The target was an HTH domain-containing protein from Natronomonas.

Target sequence: MLRGIDAKTARGDDAAMVNVADRVDLVGEITVYVREDPPSYVSDRQRAVHEVFETLEAAGVLDPVPVVEWPEQVTSSAGEDAEPPLETYREFVDAVGRRALEPFFERRAATGSTDSIVELPAVCIALRADGAVRGLYPCWQEGTHHSIEDCIAALSRGDDIANVDPDR

Starting nanobody, numbered sequentially along the chain rather than by an antibody scheme: QVQLVESGGGLVQPGGSLRLSCVDSRSNSDGLLMNWYRQAPGKERELVAALLLADRIFYADSVKGRFTISRDNAKNTVYLQMRDLKPEDTAVYYCNLINLDILERTPWGQGTQVTVSS

Backbone model:
């Protein structure tokens, strides 16, 4: 099935050339996480994500969106003060549960330790409102893969991206 | 991934018209974000127009009412119709596509020069 950008008002209709994209009616603030020092094939994907948000910001669809770099992995140690990326991972676990994250935040045992190593995804998008995560991509929830691509397409259509049940 | 080729620029008098085109060899993707940017000498590249999803179009305030972005799917071509051109529209114009289904963008092309003589 062909999927095209629906530009009906722009195709051959000069009277509709002032059809401006509506601002997304978004409750909360978006943060984009990207991996620091990515290999070239990952950096192309991260660059595409960055450019989409720049376009949506320039169009007035979104307020400026902070981009935060995080490492390829974090070590999950019990009982210690967490570095910011580990704190963020724990915040996400609290919001959607470890099972929802594991396909995208892969865990493995640290050699010679009871610690876990968690691999962080190359791109992650979070929506927060009132100090709580209301949207999180990527994740696996209720039999559905909530992908980065789904999030970005929704923003580009002007749709809501909140996908976290506050009663969890 | 095929690099986009912009064309249609030239020298034009104030008040004149040009239609820029950008050929896209990827004929089968529905999830494209399509942008026209411009860069004047000594300035940052700026977004001029974008085709978003779901009938949503952006135009920069400086070109609103004068420029029209469109696509001809049969020709795999994105257009920027420019009317009532002004000296401040002088710039190199660039086309850029982002495939939202796979989050992949086209590399920047060489662009096409538009010069509006005062």
């Amino acid at each position: 099935m062909l999927r095209g950008i629906d530009a009906k008002t722009a195709r051959g209709d000069d009277a509709a050339m002032v059809n401006v994209a509506d601002r997304v009616d978004l409750v909360g603030e978006i943060t984009v996480y990207v991996r620091e020092d990515p290999p070239s094939y990952v950096s192309d994907r991260q660059r595409a994500v960055h450019e989409v948000f720049e376009t949506l910001e320039a169009a007035g669809v979104l307020d400026p969106v902070p981009v935060v770099e995080w490492p390829e992995q974090v070590t999950s140690s019990a009982g210690e003060d967490a570095e910011p990326p580990l704190e963020t991972y724990r915040e996400f676990v609290d919001a959607v549960g470890r099972r929802a994250l594991e396909p995208f935040f892969e865990r493995r045992a640290a050699t010679g330790s009871t610690d876990s190593i968690v691999e962080l995804p190359a791109v992650c998008i979070a929506l927060r409102a009132d100090g709580a995560v209301r949207g999180l991509y990527p994740c696996w929830q209720e039999g559905t893969h909530h992908s980065i691509e789904d999030c970005i397409a929704a923003l580009s259509r002007g749709d809501d991206i909140a996908n976290v049940d506050p009663d969890r | 991934q095929v690099q986009l080729v912009e064309s249609g620029g030239g020298l034009v008098q104030p008040g004149g018209s040009l239609r820029l085109s950008c050929v896209d060899s990827r004929s089968n993707s529905d999830g494209l974000l399509m942008n026209w940017y411009r860069q004047a000498p000594g300035k940052e590249r700026e977004l001029v127009a974008a085709l978003l999803l779901a009938d949503r179009i952006f135009y920069a305030d400086s070109v609103k009412g004068r420029f029209t972005i469109s696509r001809d799917n049969a020709k795999n071509t994105v257009y920027l119709q420019m009317r009532d051109l002004k000296p401040e529209d002088t710039a190199v114009y660039y086309c850029n596509l982002i495939n939202l289904d796979i989050l992949e963008r086209t590399p920047w092309g060489q662009g096409t020069q538009v010069t509006v003589s005062s």

All structures and binding effects here are model predictions, and experiments might show something different.

The first variant was L53F+F58L, both in CDR2. Binder L53 had packed against target A153, S156 and R157, and binder F58 against target A58 and A59. Predicted binding trailed that of the starting design, which remained the reference. The new F53 kept the same partners, while L58 touched target A59 and V61. The pose shifted, and binder R56 lost its hydrogen bond to the backbone of target D22. The ring at 53 apparently added bulk without reaching anything new, though either replacement could have been responsible.

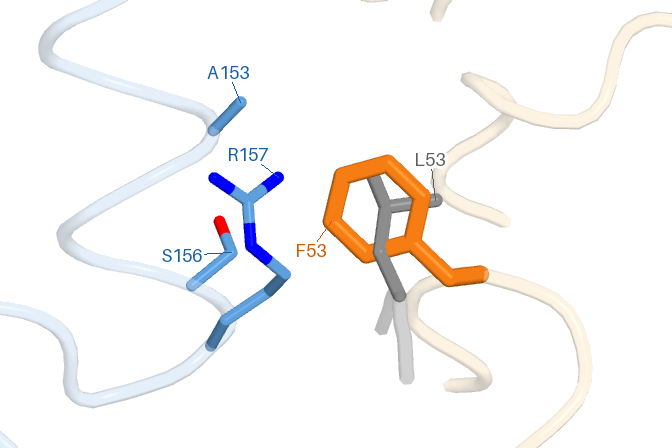
L53F beside target A153, S156 and R157, with the old binder overlaid on the new pose (old side chain gray, new orange, target blue). Throughout, dashed lines are the polar contacts of just the one model drawn; a bond that most other predictions lack is treated as absent in the text.

L52F+A54G also changed CDR2, where L52 had rested on target L56 and A54 had grazed target R157. With both applied, binding was predicted to strengthen, and this variant became the reference. In a shifted pose, F52 spread across target T55, L56, A59, V61 and S156, and binder L53 and I57 gained backbone hydrogen bonds. The ring plausibly filled a largely hydrophobic patch better than leucine, while glycine may have let the loop settle.

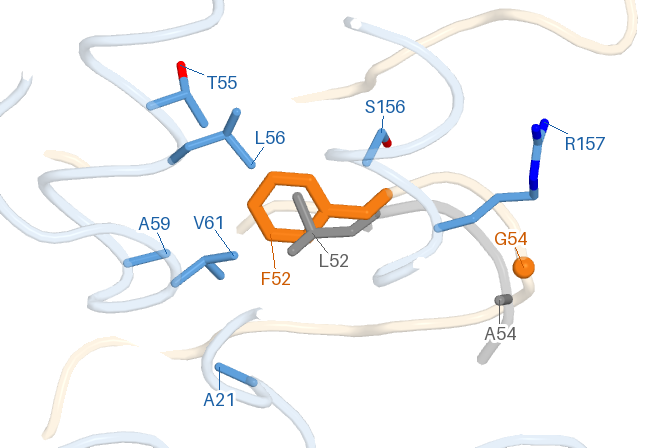
L52F+A54G with target A21, T55, L56, A59, V61, S156 and R157.

In L33M+R105L, the CDR1 leucine had packed on target V52 and T55. The CDR3 arginine had lain along target R47, A48 and E51, forming a salt bridge with E51 but sitting near the like charge of R47. As a result of the pair, predicted affinity was gained, and both were carried forward. The pose moved, yet M33 and L105 kept their predecessors' packing partners. Leucine may have helped by covering the same helix surface without charge repulsion, although methionine's share was not separated out.

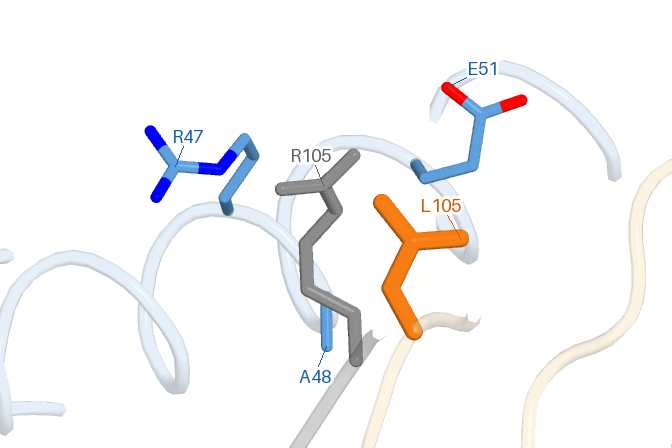
R105L with target R47, A48 and E51.

D55G+D101S removed acidic side chains from CDR2 and CDR3. Binder D55 had made a backbone hydrogen bond with target N19, and D101 had only brushed target E149. The pair was likely a wash and was not kept. G55 had no consistent contact and S101 stayed peripheral, suggesting that neither aspartate contributed much.

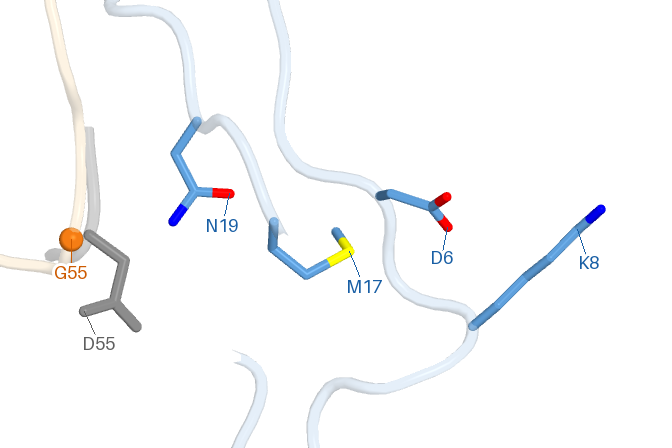
D55G with target D6, K8, M17 and N19.

F52T+L53W+I57L altered much of CDR2. F52 had covered target A21, T55, L56, A59 and V61, while L53 had lain against target A153, S156 and R157. I57 had touched target V18 and paired with the backbone of target A21. This variant was predicted to bind far less tightly than the reference and was dropped. It could not be placed reliably on the target, so its contacts were unknown. Losing the ring at 52 was a plausible cause, as was crowding by tryptophan.

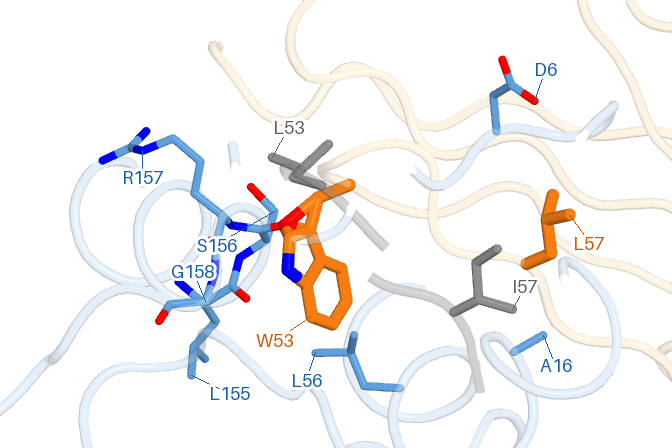
L53W and I57L with target D6, A16, L56 and L155 to G158.

The next variant was D55G+N96S+L105R. Binder D55 had bonded to target N19, N96 at the base of CDR3 had barely reached target E51, and L105 had packed on target R47, A48 and E51. Computed affinity was roughly maintained, and the reference stood. S96 hydrogen-bonded to target E51 and R105 formed a salt bridge with it, but G55 lost contact and framework L47 left target A58 and A59. The polar gains may have offset the lost packing.

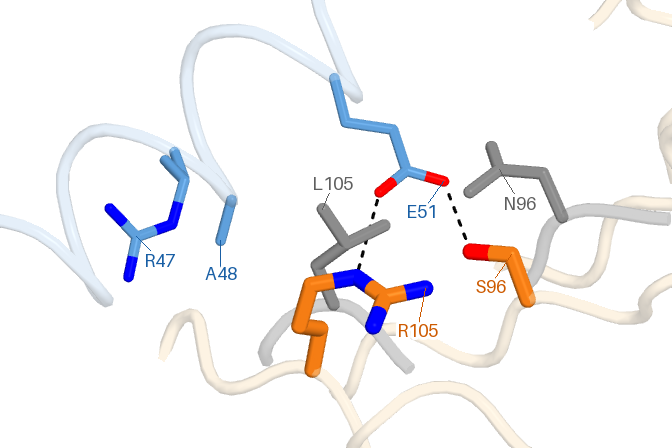
L105R and N96S with target R47, A48 and E51.

D55I+L105Y placed isoleucine at the binder's link to target N19 and tyrosine at its contact with target R47, A48 and E51. Modelled binding fell short of the reference. I55 leaned on target R157, and Y105 reached target D44 but left A48. As the pose shifted, binder F52 lost target A21, and binder L53 lost target A153 and its bond to S156. The bulkier residues seemed to draw CDR2 out of position, and neither was kept.

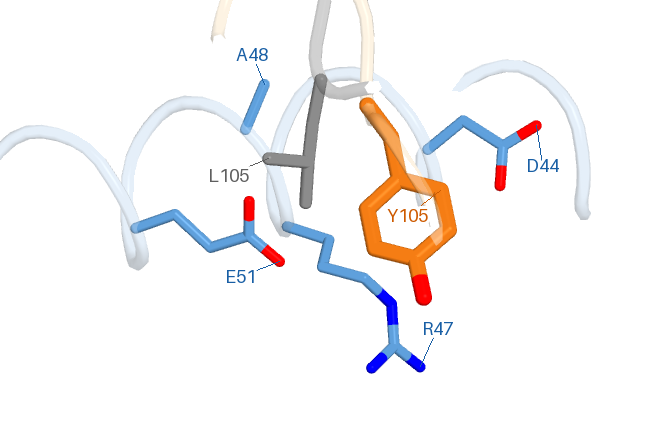
L105Y with target D44, R47, A48 and E51.

N96S+N99D+I102T concerned the margins of CDR3. N96 had grazed target E51, N99 had no lasting contact, and I102 had skimmed target R45 and E149. With these applied, binding was expected to persist about unchanged, so the reference stayed. Binder S96 and W108 hydrogen-bonded to target E51, while D99 and T102 remained largely uninvolved. Such exposed bonds may earn little, because water competes for them.

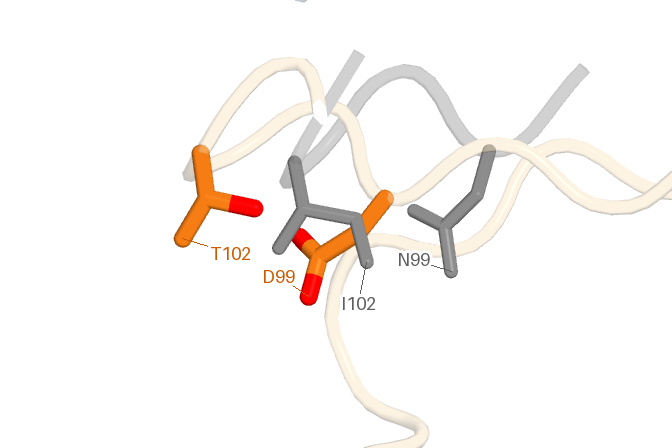
I102T and N99D, with no target residue near enough to be drawn.

L105R+T106S changed the leucine lying on target R47, A48 and E51, along with a neighbor that made no regular contact. Predicted affinity was lost, and the variant was set aside. R105 regained the salt bridge to target E51 but again sat near target R47, while binder F52 lost target A21 and binder R56 its bond to target D22. Since arginine had been tolerated alongside D55G+N96S, its cost probably depended on the surrounding residues.

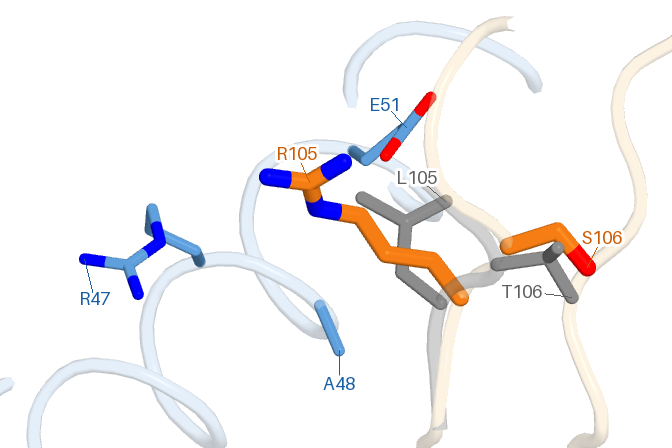
L105R+T106S with target R47, A48 and E51.

In Y59L+D101S, the CDR2 tyrosine had packed on target V18, and the aspartate had sat at the fringe of target E149. The predictions made this a draw, leaving the reference in place. L59 did not engage the target, while binder I57 picked up target M17. The tyrosine's contact therefore looked dispensable.

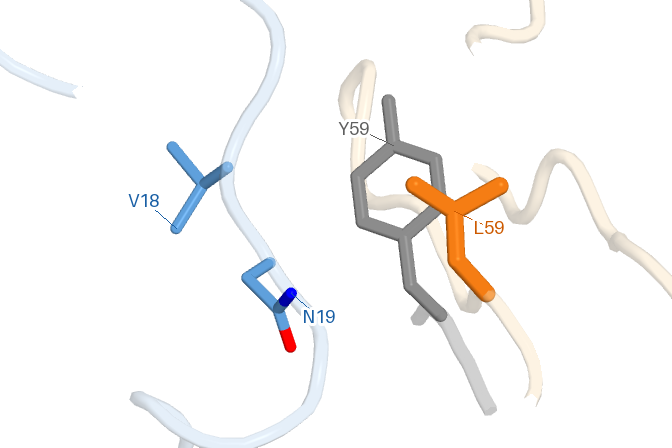
Y59L with target V18 and N19.

F52V+L103R replaced the ring covering target A21, T55, L56, A59 and V61, and the CDR3 leucine nestled among target R45, V49, I148, E149 and I152. The variant was expected to bind much more weakly than the reference and was discarded. No dependable pose emerged. Valine may have left the first patch underfilled, and arginine would have brought charge into a largely hydrophobic pocket; either might have sufficed.

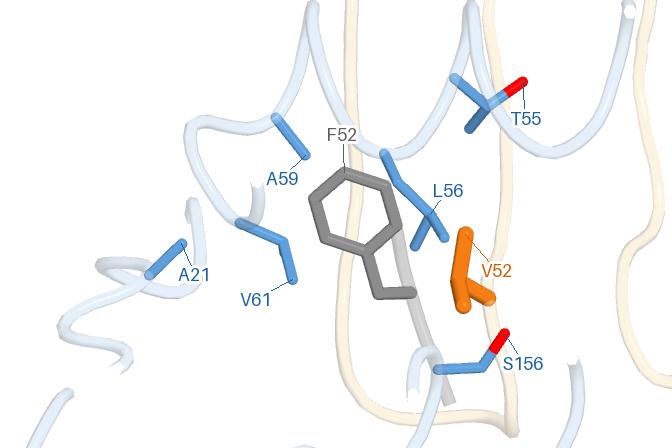
F52V with target A21, T55, L56, A59, V61 and S156.

D55G+Y59L+N96S combined replacements at binder residues that had, respectively, bonded to target N19, packed on target V18 and grazed target E51. Predicted affinity increased, and this became the reference. The new residues hardly touched the target, but the binder's framework R45 gained a salt bridge to target E54. Each replacement had already appeared in a neutral combination, so the benefit may have been joint and indirect; their own contacts did not explain it.

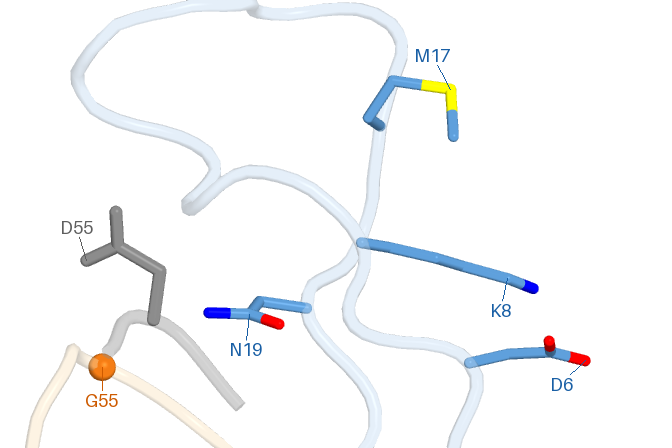
D55G with target D6, K8, M17 and N19.

I98K+I102H returned to CDR3, where I98 had packed on target E51 and V52 and I102 had brushed target R45 and E149. Predicted binding lagged behind the reference, and the pair was not adopted. K98 kept those partners and formed a salt bridge with target E51, while H102 stayed marginal. However, the pose shifted and binder R45 lost its bridges to target E51 and E54. Lysine may have competed for an acid that was already paired.

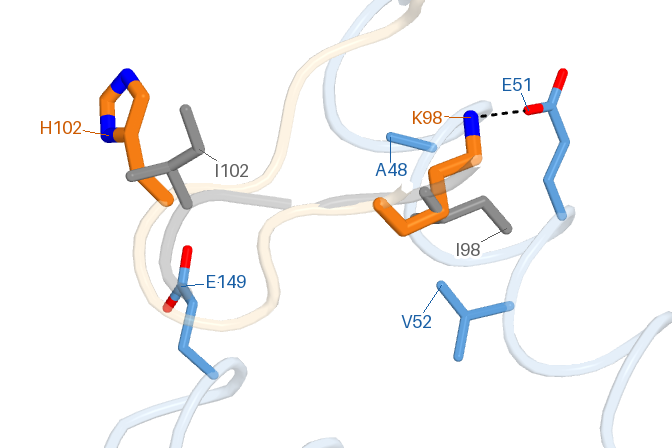
I98K+I102H with target A48, E51, V52 and E149.

For N35Y+I57L, the CDR1 asparagine had just reached target T55, and the isoleucine had paired backbone to backbone with target N19 and A21. With these replacements, modelled binding weakened and the reference was retained. Y35 packed on and hydrogen-bonded to target E51, while L57 touched target V18 but lost the backbone pairing. Isoleucine's beta-branched side chain favors an extended backbone, which may have supported those bonds.

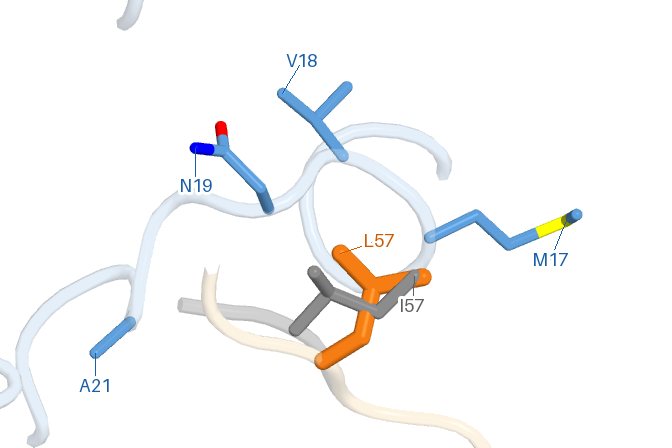
I57L with target M17, V18, N19 and A21.

F52Y+I102L added a hydroxyl to the ring on target A21, T55, L56, A59 and V61, and altered a residue at the edge of target R45 and E149. A large amount of predicted affinity was lost, so neither was kept. In the displaced pose, Y52 held only target T55 and A59, and binder L53 lost its bond to target S156. L102 remained as peripheral as before, which pointed toward a hydroxyl that the hydrophobic patch could not accommodate.

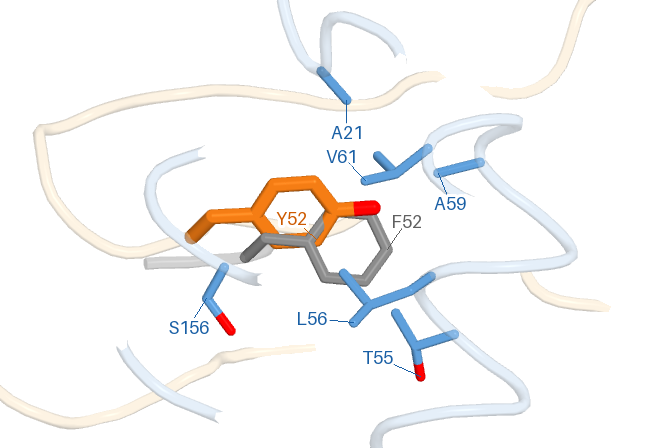
F52Y with target A21, T55, L56, A59, V61 and S156.

The next variant was G54S+F58G+S96E. Binder G54 had made a backbone hydrogen bond to target N19, F58 had packed on target A59, and S96 had lain just beside target E51. This was likely a major setback and was dropped. S54 turned toward target S156 and R157, G58 barely reached target A59, and E96 faced the like charge of target E51. The shifted binder also lost the bond from Y37 to target T55 and the salt bridges of its own R45. Repulsion, lost packing and a rearranged loop could all have contributed.

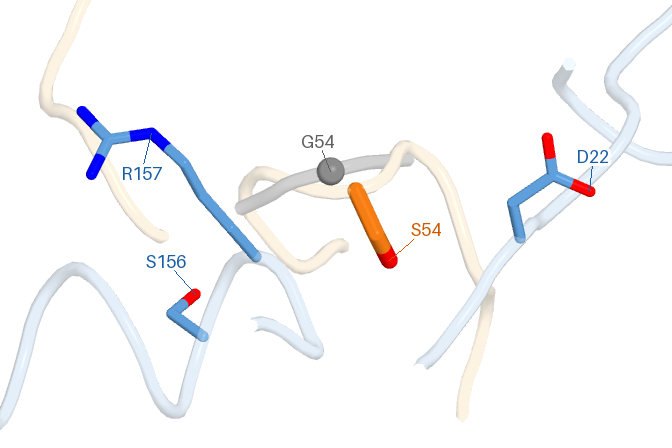
G54S with target D22, S156 and R157, the old binder overlaid on the new pose.

N35F+G55N+D101S changed binder residues that had only lightly touched target T55, N19 and E149, respectively. The variant was computed to bind less tightly than the reference, which was kept. F35 packed on target E51 and T55, N55 engaged target M17 and V18, and S101 made no contact. The pose moved, and binder M33 lost target V52 and T55. The ring at 35 may have displaced this established packing.

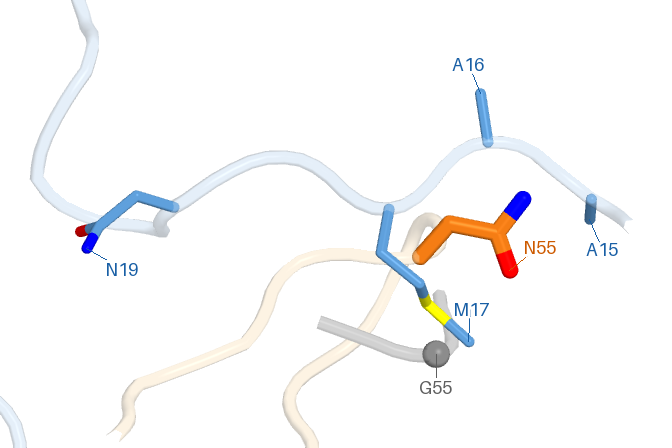
G55N with target A15, A16, M17 and N19.

In L53Y+I102L, the leucine had packed on target A153, S156 and R157 with a backbone bond to S156, and the isoleucine had skirted target R45 and E149. Predicted affinity decreased, and the reference held. Y53 lost target S156, L102 stayed peripheral, and the shifted pose broke the salt bridges of binder R45. Together with the phenylalanine and tryptophan variants, this suggested that aromatic bulk suited position 53 poorly.

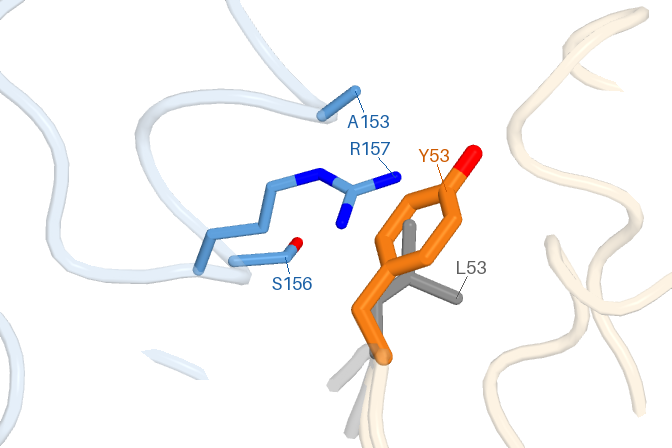
L53Y with target A153, S156 and R157.

The best design overall carried L33M+L52F+A54G+D55G+Y59L+N96S+R105L. It was predicted to bind far better than the start, with a confidently modelled interface.

Final sequence: QVQLVESGGGLVQPGGSLRLSCVDSRSNSDGLMMNWYRQAPGKERELVAALFLGGRIFLADSVKGRFTISRDNAKNTVYLQMRDLKPEDTAVYYCSLINLDILELTPWGQGTQVTVSS

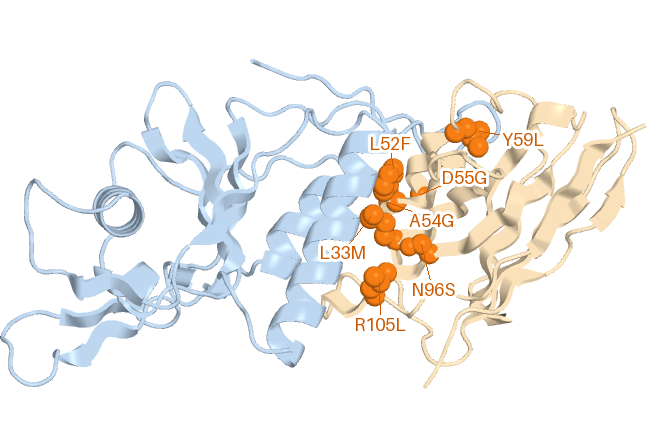
The final complex, with the target pale blue, the binder pale orange and side chains that differ from the start as orange spheres.

The predictions favored closely fitted hydrophobic side chains on the target's helices, although replacements were always tested in groups. Central were phenylalanine at binder 52, on target A21, T55, L56, A59 and V61, and leucine at binder 53, on target A153, S156 and R157. Binder M33, L47, F58, I98 and L105 covered the helix from target R47 to A59, while binder L100 and L103 lay against target I152.

Polar contacts completed the favored interface. Binder G54 and I57 made backbone bonds to the target loop at N19 to A21, and binder R56 bonded to the backbones of target D22 and S156. In the framework, Y37 hydrogen-bonded to target E51 and T55, and R45 paired with target E51 and E54. Binder positions 59, 99 and 101 appeared tolerant.

The predictions disfavored variants with a small or hydroxyl-bearing residue at binder 52, an aromatic at 35 or 53, leucine at 57, a positive charge at 98 or 103, or an acid at 96. New contacts tended not to pay when they came at the expense of the CDR2 fit or the framework salt bridges.